Mutating a minibinder against a bacterial hydroxyacylglutathione hydrolase

A leucine on one of the strands of this bacterial hydroxyacylglutathione hydrolase sits at the center of the site, where a 64-residue minibinder meets it. All structures and binding outcomes here come from computation, not measurement.

Target sequence: MLDTPGHTFCHVCLKLVEQEKAKALFTGDTLFNAGVGNCYRGGDPEILAQTVLEQIYPLENEILLYPGHDYLESNLKFTLSLDPSNQDAIDTLEESARLQKDVEFLTTNLGKEKKINTFLQCDHPSEDLKKNVQKKSDLKLLPNDPKSLFVSLRSLRDHW

Starting binder: MRRFRLPGSDGIYFEILSDSEDEEEALRKLLQKAKASSRRDKELKEIIKILEKVLETFFPPFRR

Here is the predicted structure of the unmutated complex.
Amino acid sequence: MLDTPGHTFCHVCLKLVEQEKAKALFTGDTLFNAGVGNCYRGGDPEILAQTVLEQIYPLENEILLYPGHDYLESNLKFTLSLDPSNQDAIDTLEESARLQKDVEFLTTNLGKEKKINTFLQCDHPSEDLKKNVQKKSDLKLLPNDPKSLFVSLRSLRDHW
Amino acid sequence: MRRFRLPGSDGIYFEILSDSEDEEEALRKLLQKAKASSRRDKELKEIIKILEKVLETFFPPFRR
């Protein structure tokens, strides 16, 4: 197979189902703990938002997430930069600090991610999250739809 | 949505979530990302084995 420059980047996850119950999602570079993938190498933030918000967000909260990389600490710091009163993110950052670096990794489920991952909070964002996204994006009016908020978050994370 | 059931795995299957309609390409890109990962934990190694087995089973190098 020839590796041709300009091939379309795609967002792909593999879902494991056991006994008709979704158990795990292998998320690659699409979804990370407390974050999402970037679009620097040819992705489209609106397509990423569509994949995450329409295909991942509605899944069962008990599904365990297995991302391709561990960016938990830096992503939690991003969450707290926008939502500093987020106790779940505070607690999770403290928990991650107690793990043996590069040996232990925190596994989350989708339900936990909805509490610590700003990209999964676009449907019902906190007042702090809304205020800080609007302020840091220099917007006169923050769009109310989840996809637009997601794209704003991706842009903020890219320049953070 | 295509379900991928490995031989001998009663009640276990896999589904692709992707923005691409090309299932084989999507799985190969996911495998590429998993292999390029800096993580070397047991769970990621198992994910790589699963992806390789799914590709071997459903997209073998010899076209039927």
């Amino acid at each position: 197979m020839l590796d041709t420059p300009g091939h379309t980047f795609c967002h792909v996850c593999l879902k494991l189902v056991e006994q008709e119950k979704a158990k795990a999602l292998f998320t690659g570079d699409t979804l990370f703990n407390a974050g999402v993938g970037n679009c620097y190498r040819g992705g489209d933030p609106e397509i990423l938002a569509q994949t995450v918000l329409e295909q991942i967000y509605p899944l069962e909260n008990e599904i365990l997430l297995y991302p391709g990389h561990d960016y938990l600490e830096s992503n939690l710091k991003f969450t707290l930069s926008l939502d500093p009163s987020n106790q779940d993110a505070i607690d999770t950052l403290e928990e991650s600090a107690r793990l043996q670096k590069d040996v232990e990794f925190l596994t989350t489920n989708l339900g936990k991610e909805k509490k610590i991952n700003t990209f999964l909070q676009c449907d019902h964002p906190s007042e702090d999250l809304k205020k800080n996204v609007q302020k840091k994006s220099d917007l006169k009016l923050l769009p109310n739809d989840p996809k637009s908020l997601f794209v704003s978050l991706r842009s903020l994370r890219d320049h953070w | 949505m295509r379900r991928f059931r490995l031989p001998g795995s009663d009640g276990i299957y896999f589904e692709i979530l992707s923005d691409s309609e090309d299932e084989e390409e999507a799985l190969r890109k996911l495998l590429q990302k998993a292999k390029a990962s800096s993580r070397r934990d047991k769970e990621l190694k198992e994910i790589i084995k699963i992806l390789e087995k799914v590709l071997e089973t459903f997209f073998p190098p010899f076209r039927r």

The binder's second strand pairs with target residues Cys13 to Val17, and its two helices reach target Leu14 and its neighbors. Each candidate mutates the baseline, the best binder so far, and is compared with it.

How does Gly11His + Ile16Trp + Ser18Asn fare? Result: It is predicted to bind more weakly and is set aside. Trp16, on the pairing strand, presses against target Val12, Cys13 and Leu14, which isoleucine only grazed, and His11 leans on target Gln19. However, the pose shifts, and binder Asn18 and Asp19 lose hydrogen bonds to target His11. The added bulk may displace that loop.

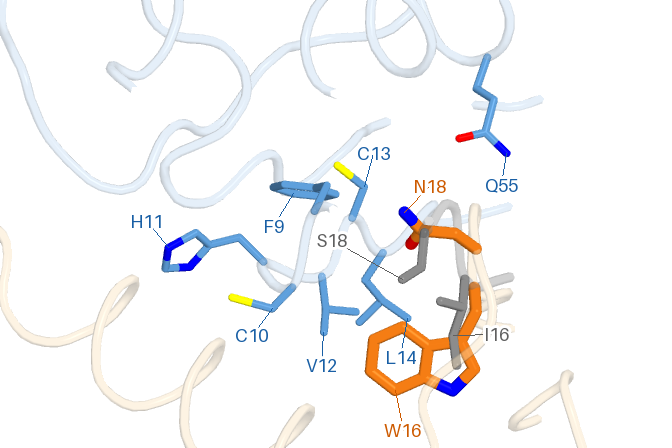
Ser18Asn and Ile16Trp near target His11 to Leu14, with old side chains gray, new ones orange and target residues blue. In every panel, a dashed line is a polar contact in that particular model; the discussion ignores those that don't recur across predictions.

What does Ala26Met + Ser37Val + Arg39Leu do? Result: It is expected to reduce affinity sharply, and no reliable complex emerges. In the baseline, Ala26 touches target Val12, while Ser37 and Arg39 hydrogen-bond to the backbone of target Gly68 and Pro67. Valine and leucine side chains cannot make such bonds, a possible cause.

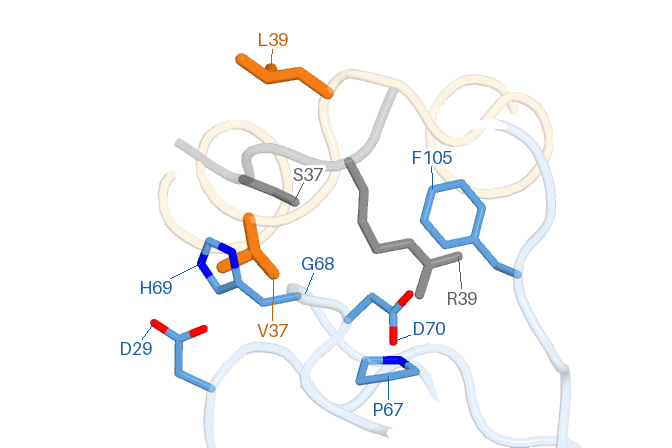
Arg39Leu and Ser37Val, laid onto the earlier pose, near target Pro67, Gly68 and His69.

How does Gly11Phe + Ser37His + Ile47Leu compare? Result: It is a much poorer predicted binder, with no dependable placement. Baseline Gly11 bonds through its backbone to target Gln19, and Ile47, in the second helix, rests against target Phe26 and Tyr66. Rings replacing the small Gly11 and Ser37 might crowd the interface.

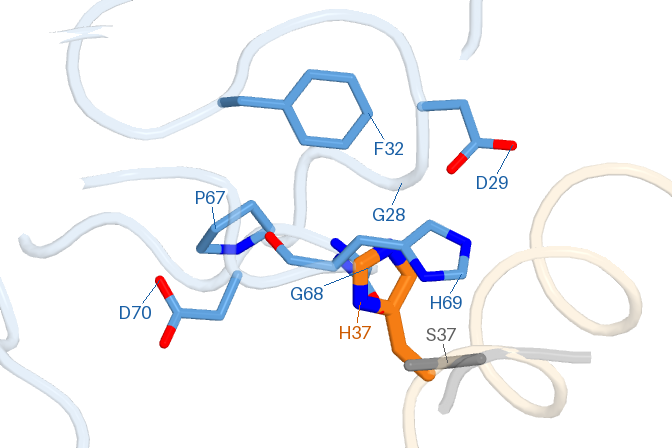
Ser37His, laid onto the earlier pose, near target Gly68 and His69.

What follows from Phe14Thr + Ser20Glu + Arg39Gln? Result: Binding is predicted to diminish greatly, and the pose is uncertain. Binder Phe14 normally covers target Leu14 and Leu16, a greasy surface that small, polar threonine would probably leave exposed. Ser20, by target Cys10, and Arg39, by target His69 and Phe105, change too, so the blame cannot be assigned.

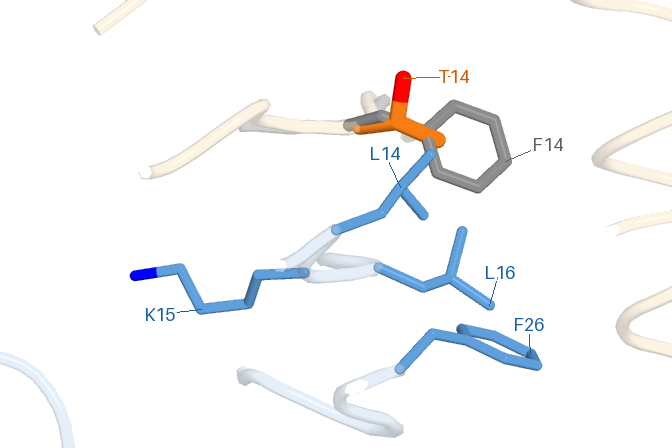
Phe14Thr near target Leu14, Leu16 and Phe26.

What about Tyr13Phe + Ser20Phe + Glu43Lys? Result: These mutations are expected to hurt badly, leaving no trustworthy pose. Baseline Tyr13 pairs with target Val17, Ser20 touches target Cys10, and Glu43 meets target Tyr66. The bulk at 20 and charge reversal at 43 are bigger chemical changes than the lost hydroxyl at 13, but none is tested alone.

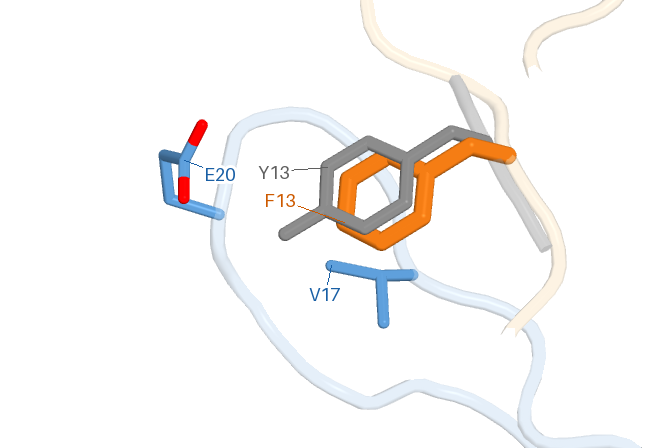
Tyr13Phe near target Val17 and Glu20.

Where does Gly11Gln + Ser38Asn stand? Result: It is a poorer predicted binder. Gln11 keeps the backbone bond to target Gln19 and adds another hydrogen bond, while position 38 still only brushes target His69. In the first helix, binder Lys29 and Leu30 lose touch with target Cys10 and Leu14, respectively, which may outweigh that gain.

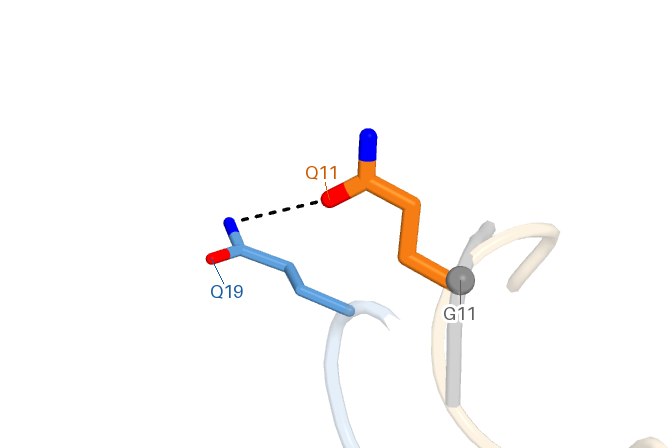
Gly11Gln beside target Gln19.

What is the effect of Gly11Val + Asp19Gln? Result: It is predicted to bind far more weakly, with no settled arrangement. Baseline Asp19 hydrogen-bonds to target His11 and nestles against target Cys10 and Ile47, where longer glutamine may fit poorly. Valine could also restrict a loop shape that glycine allows.

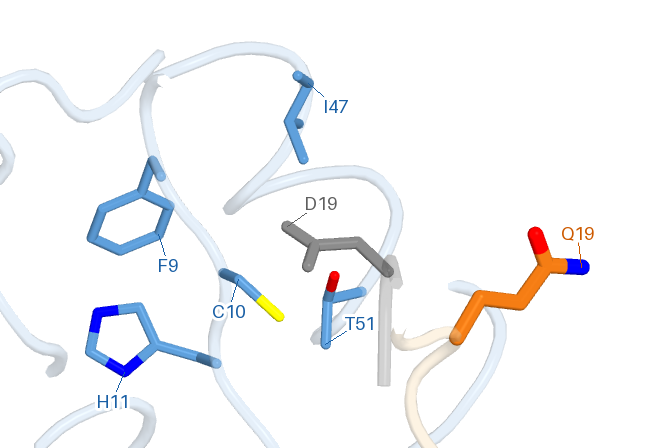
Asp19Gln near target Cys10, His11 and Ile47.

How does Ile12Met + Asp41Tyr perform? Result: It is expected to reduce affinity substantially. Binder position 12 switches from target Glu18 to Leu16, and position 41 from target Phe105 to Tyr66. Meanwhile, binder Asp19 loses its hydrogen bonds to target His11. The longer side chains may find new partners at that loop's expense.

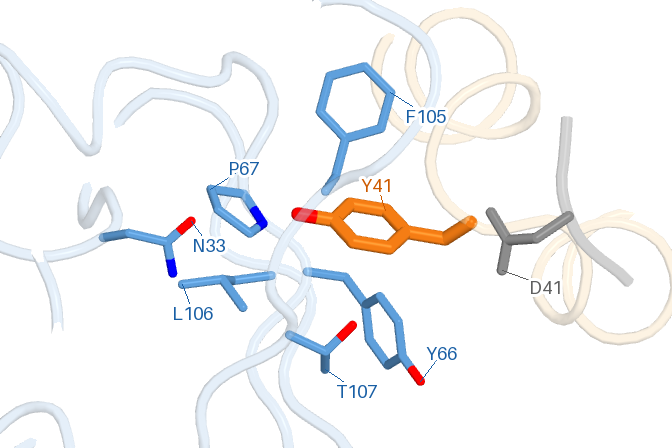
Asp41Tyr near target Tyr66 and Phe105, with the old binder laid onto the new pose.

What does Ile12Val + Ser18Thr + Gln32Asp change? Result: Predicted binding is about the same, so the starting design remains the baseline. Val12 still meets target Glu18, Thr18 keeps serine's contacts with target His11 and Val12 but not Gln55, and position 32 stays off the interface. New polar links from binder Arg3 and Tyr13 to target Glu20 bring no evident net benefit.

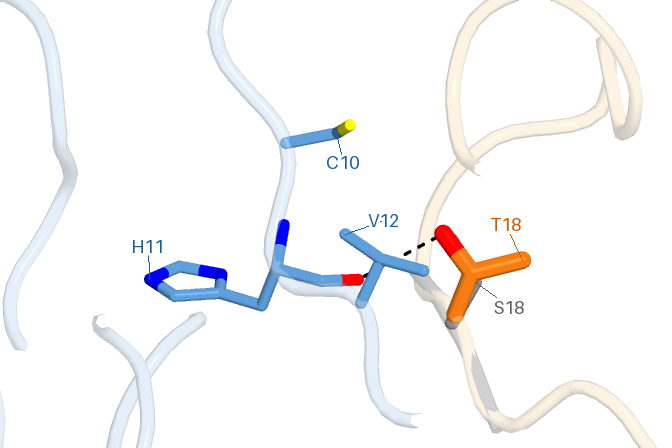
Ser18Thr near target Cys10, His11 and Val12.

How does Ile16Leu + Ser18Thr fare? Result: It is predicted to bind more tightly and becomes the baseline. Leu16, like isoleucine, only skims target Val12 to Leu14. Thr18 keeps the hydrogen bond to the backbone of target His11, and binder Asp19 gains another bond to that histidine, though binder Leu51 eases away from target Leu14. A better-seated loop is plausible, but neither mutation can take sole credit.

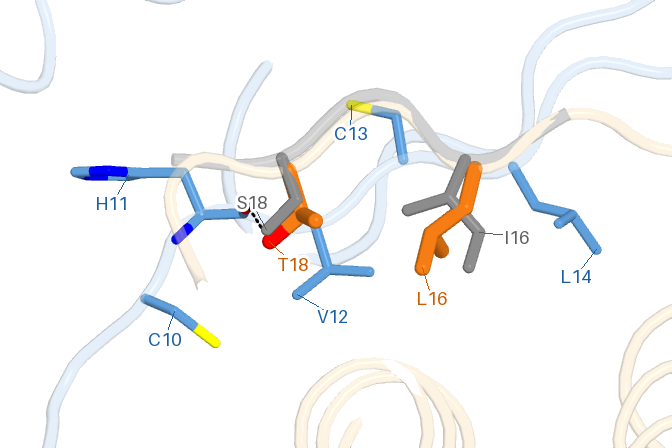
Ser18Thr and Ile16Leu along target Cys10 to Leu14.

What comes of Leu16Tyr + Asp19Val + Leu51Arg? Result: The combination is expected to hurt severely, and the binder cannot be placed with confidence. Valine lacks the carboxylate that Asp19 offers target His11. Tyrosine adds bulk to the pairing strand, and arginine brings a charge near hydrophobic target Leu14. Any of these could contribute.

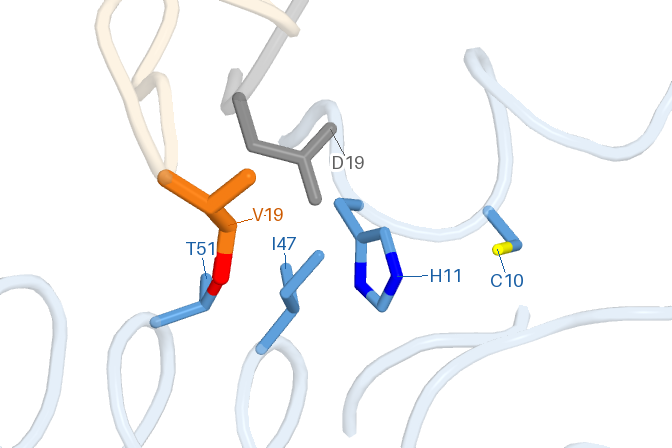
Asp19Val near target Cys10, His11 and Ile47.

How does Leu17Ile + Ala26Pro compare? Result: Predicted affinity is essentially unchanged, and the baseline stays. Ile17 preserves the backbone bond to target Cys13 and the contact with target Gln55. Pro26, in the first helix, touches target Cys10 as well as Val12, while binder Ser20 lets go of that cysteine, perhaps an even trade.

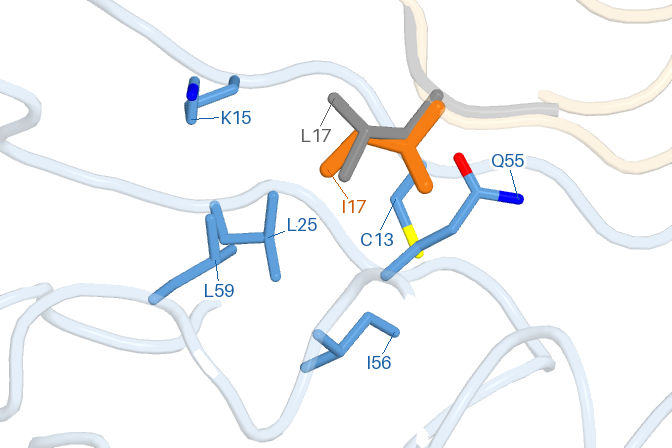
Leu17Ile near target Cys13, Leu25 and Gln55.

What about Phe14Ile + Leu17Ile + Thr18Val? Result: It is predicted to diminish binding markedly, with no credible pose. Leu17Ile was tolerated in the preceding candidate, so suspicion falls on the others. Ile14 lacks the ring that spans target Leu14 and Leu16, and Val18 lacks the hydroxyl that bonds to target His11.

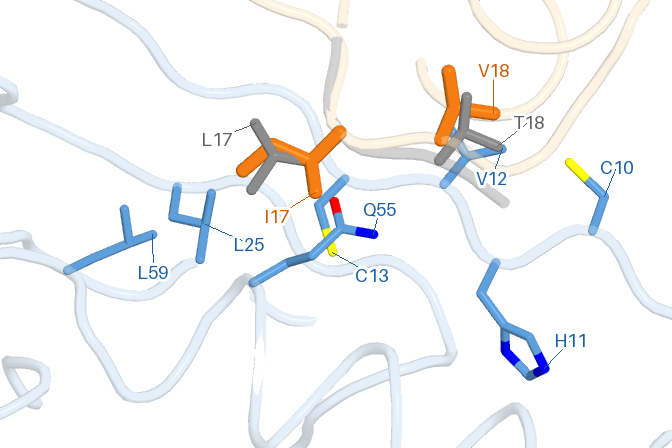
Leu17Ile and Thr18Val near target His11, Val12 and Cys13.

What does Lys29Ala + Leu30Val + Glu46Arg do? Result: It is expected to enhance affinity and becomes the baseline. The pose shifts. Ala29 gives up lysine's contacts with target Thr8 and Cys10, and position 30 moves from target Val12 and Cys13 to Leu14 and Phe26. Arg46 forms a salt bridge with target Glu18, where glutamate made no lasting contact. Hydrophobic fit and complementary charge may together offset the backbone bond that binder Asp19 loses to target His11.

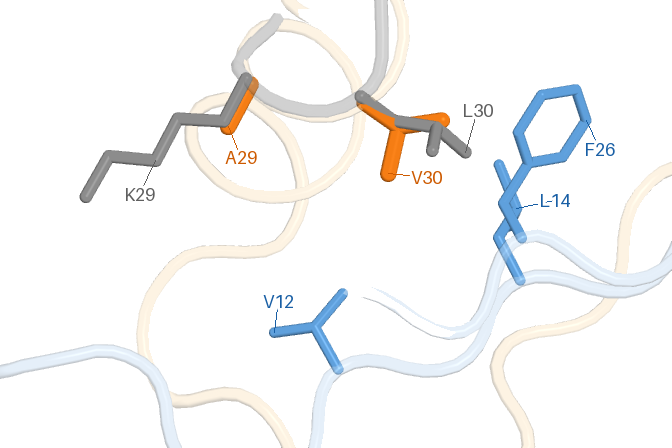
Leu30Val and Lys29Ala near target Val12, Leu14 and Phe26, with the old binder laid onto the new pose.

Where does Ile12Val + Leu17Thr stand? Result: It is a better predicted binder and is carried forward. Val12 still lies against target Glu18. Thr17 keeps the backbone bond to target Cys13 but sheds leucine's side-chain contacts with target Cys13, Lys15 and Leu25. The contacts do not explain the gain, although threonine generally suits strands.

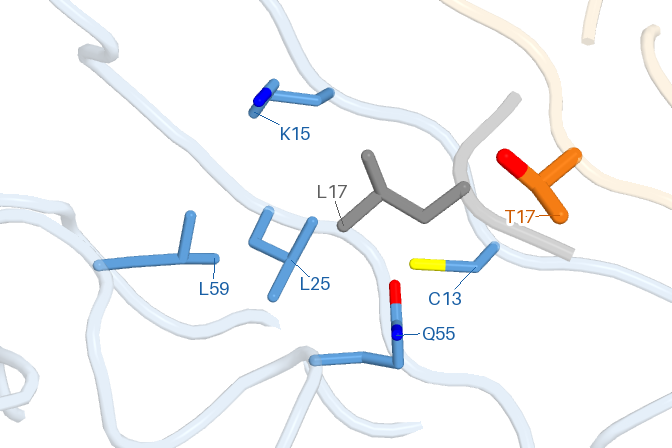
Leu17Thr near target Cys13, Lys15 and Leu25.

How does Tyr13Phe + Leu44Ala perform? Result: It is predicted to bind more weakly, so the baseline stands. Phe13 retains tyrosine's contacts with target Val17. Ala44 still touches target Tyr66 but no longer reaches Phe26, and binder Lys33 loses its hydrogen bond to target Gly68. Thinner hydrophobic coverage is a plausible cause, though it is not isolated.

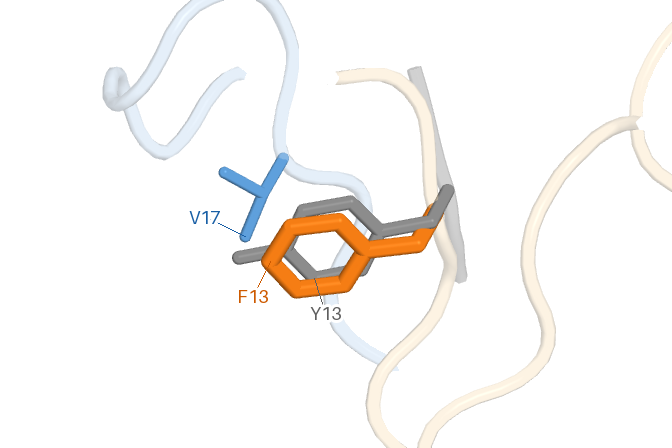
Tyr13Phe beside target Val17.

The best design carries Ile12Val + Ile16Leu + Leu17Thr + Ser18Thr + Lys29Ala + Leu30Val + Glu46Arg. It is predicted to bind far more tightly than the starting binder, with a confidently modelled interface.

Final binder: MRRFRLPGSDGVYFELTTDSEDEEEALRAVLQKAKASSRRDKELKRIIKILEKVLETFFPPFRR

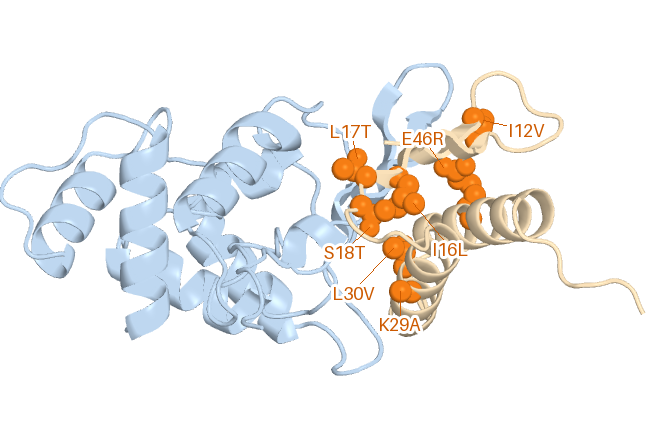
The whole final complex, with the target pale blue, the binder pale orange and side chains that differ from the start as orange spheres.

The predictions favor a paired strand backed by hydrophobic side chains. Binder positions 11, 13, 15 and 17 make backbone bonds to target Gln19, Val17, Lys15 and Cys13, with compact valine and threonine suiting positions 12 and 17. Binder Phe14, Leu16, Leu27, Val30, Leu44, Ile47 and Leu51 cover the patch formed by target Leu14, Leu16, Phe26 and Tyr66.

Around that patch, the favored design offers matching polar groups: Glu15 for target Lys15, Arg46 for target Glu18, a hydroxyl at 18 for the backbone of target His11, Lys33 for target Gly68 and His69, and Asp41 for target Thr107.

The predictions argue against replacing binder Gly11, Phe14 or Asp19, placing a large aromatic at 16, removing the hydroxyl at 18, or shrinking Leu44. Each of these changes came with other mutations, so they are cautions rather than proven rules.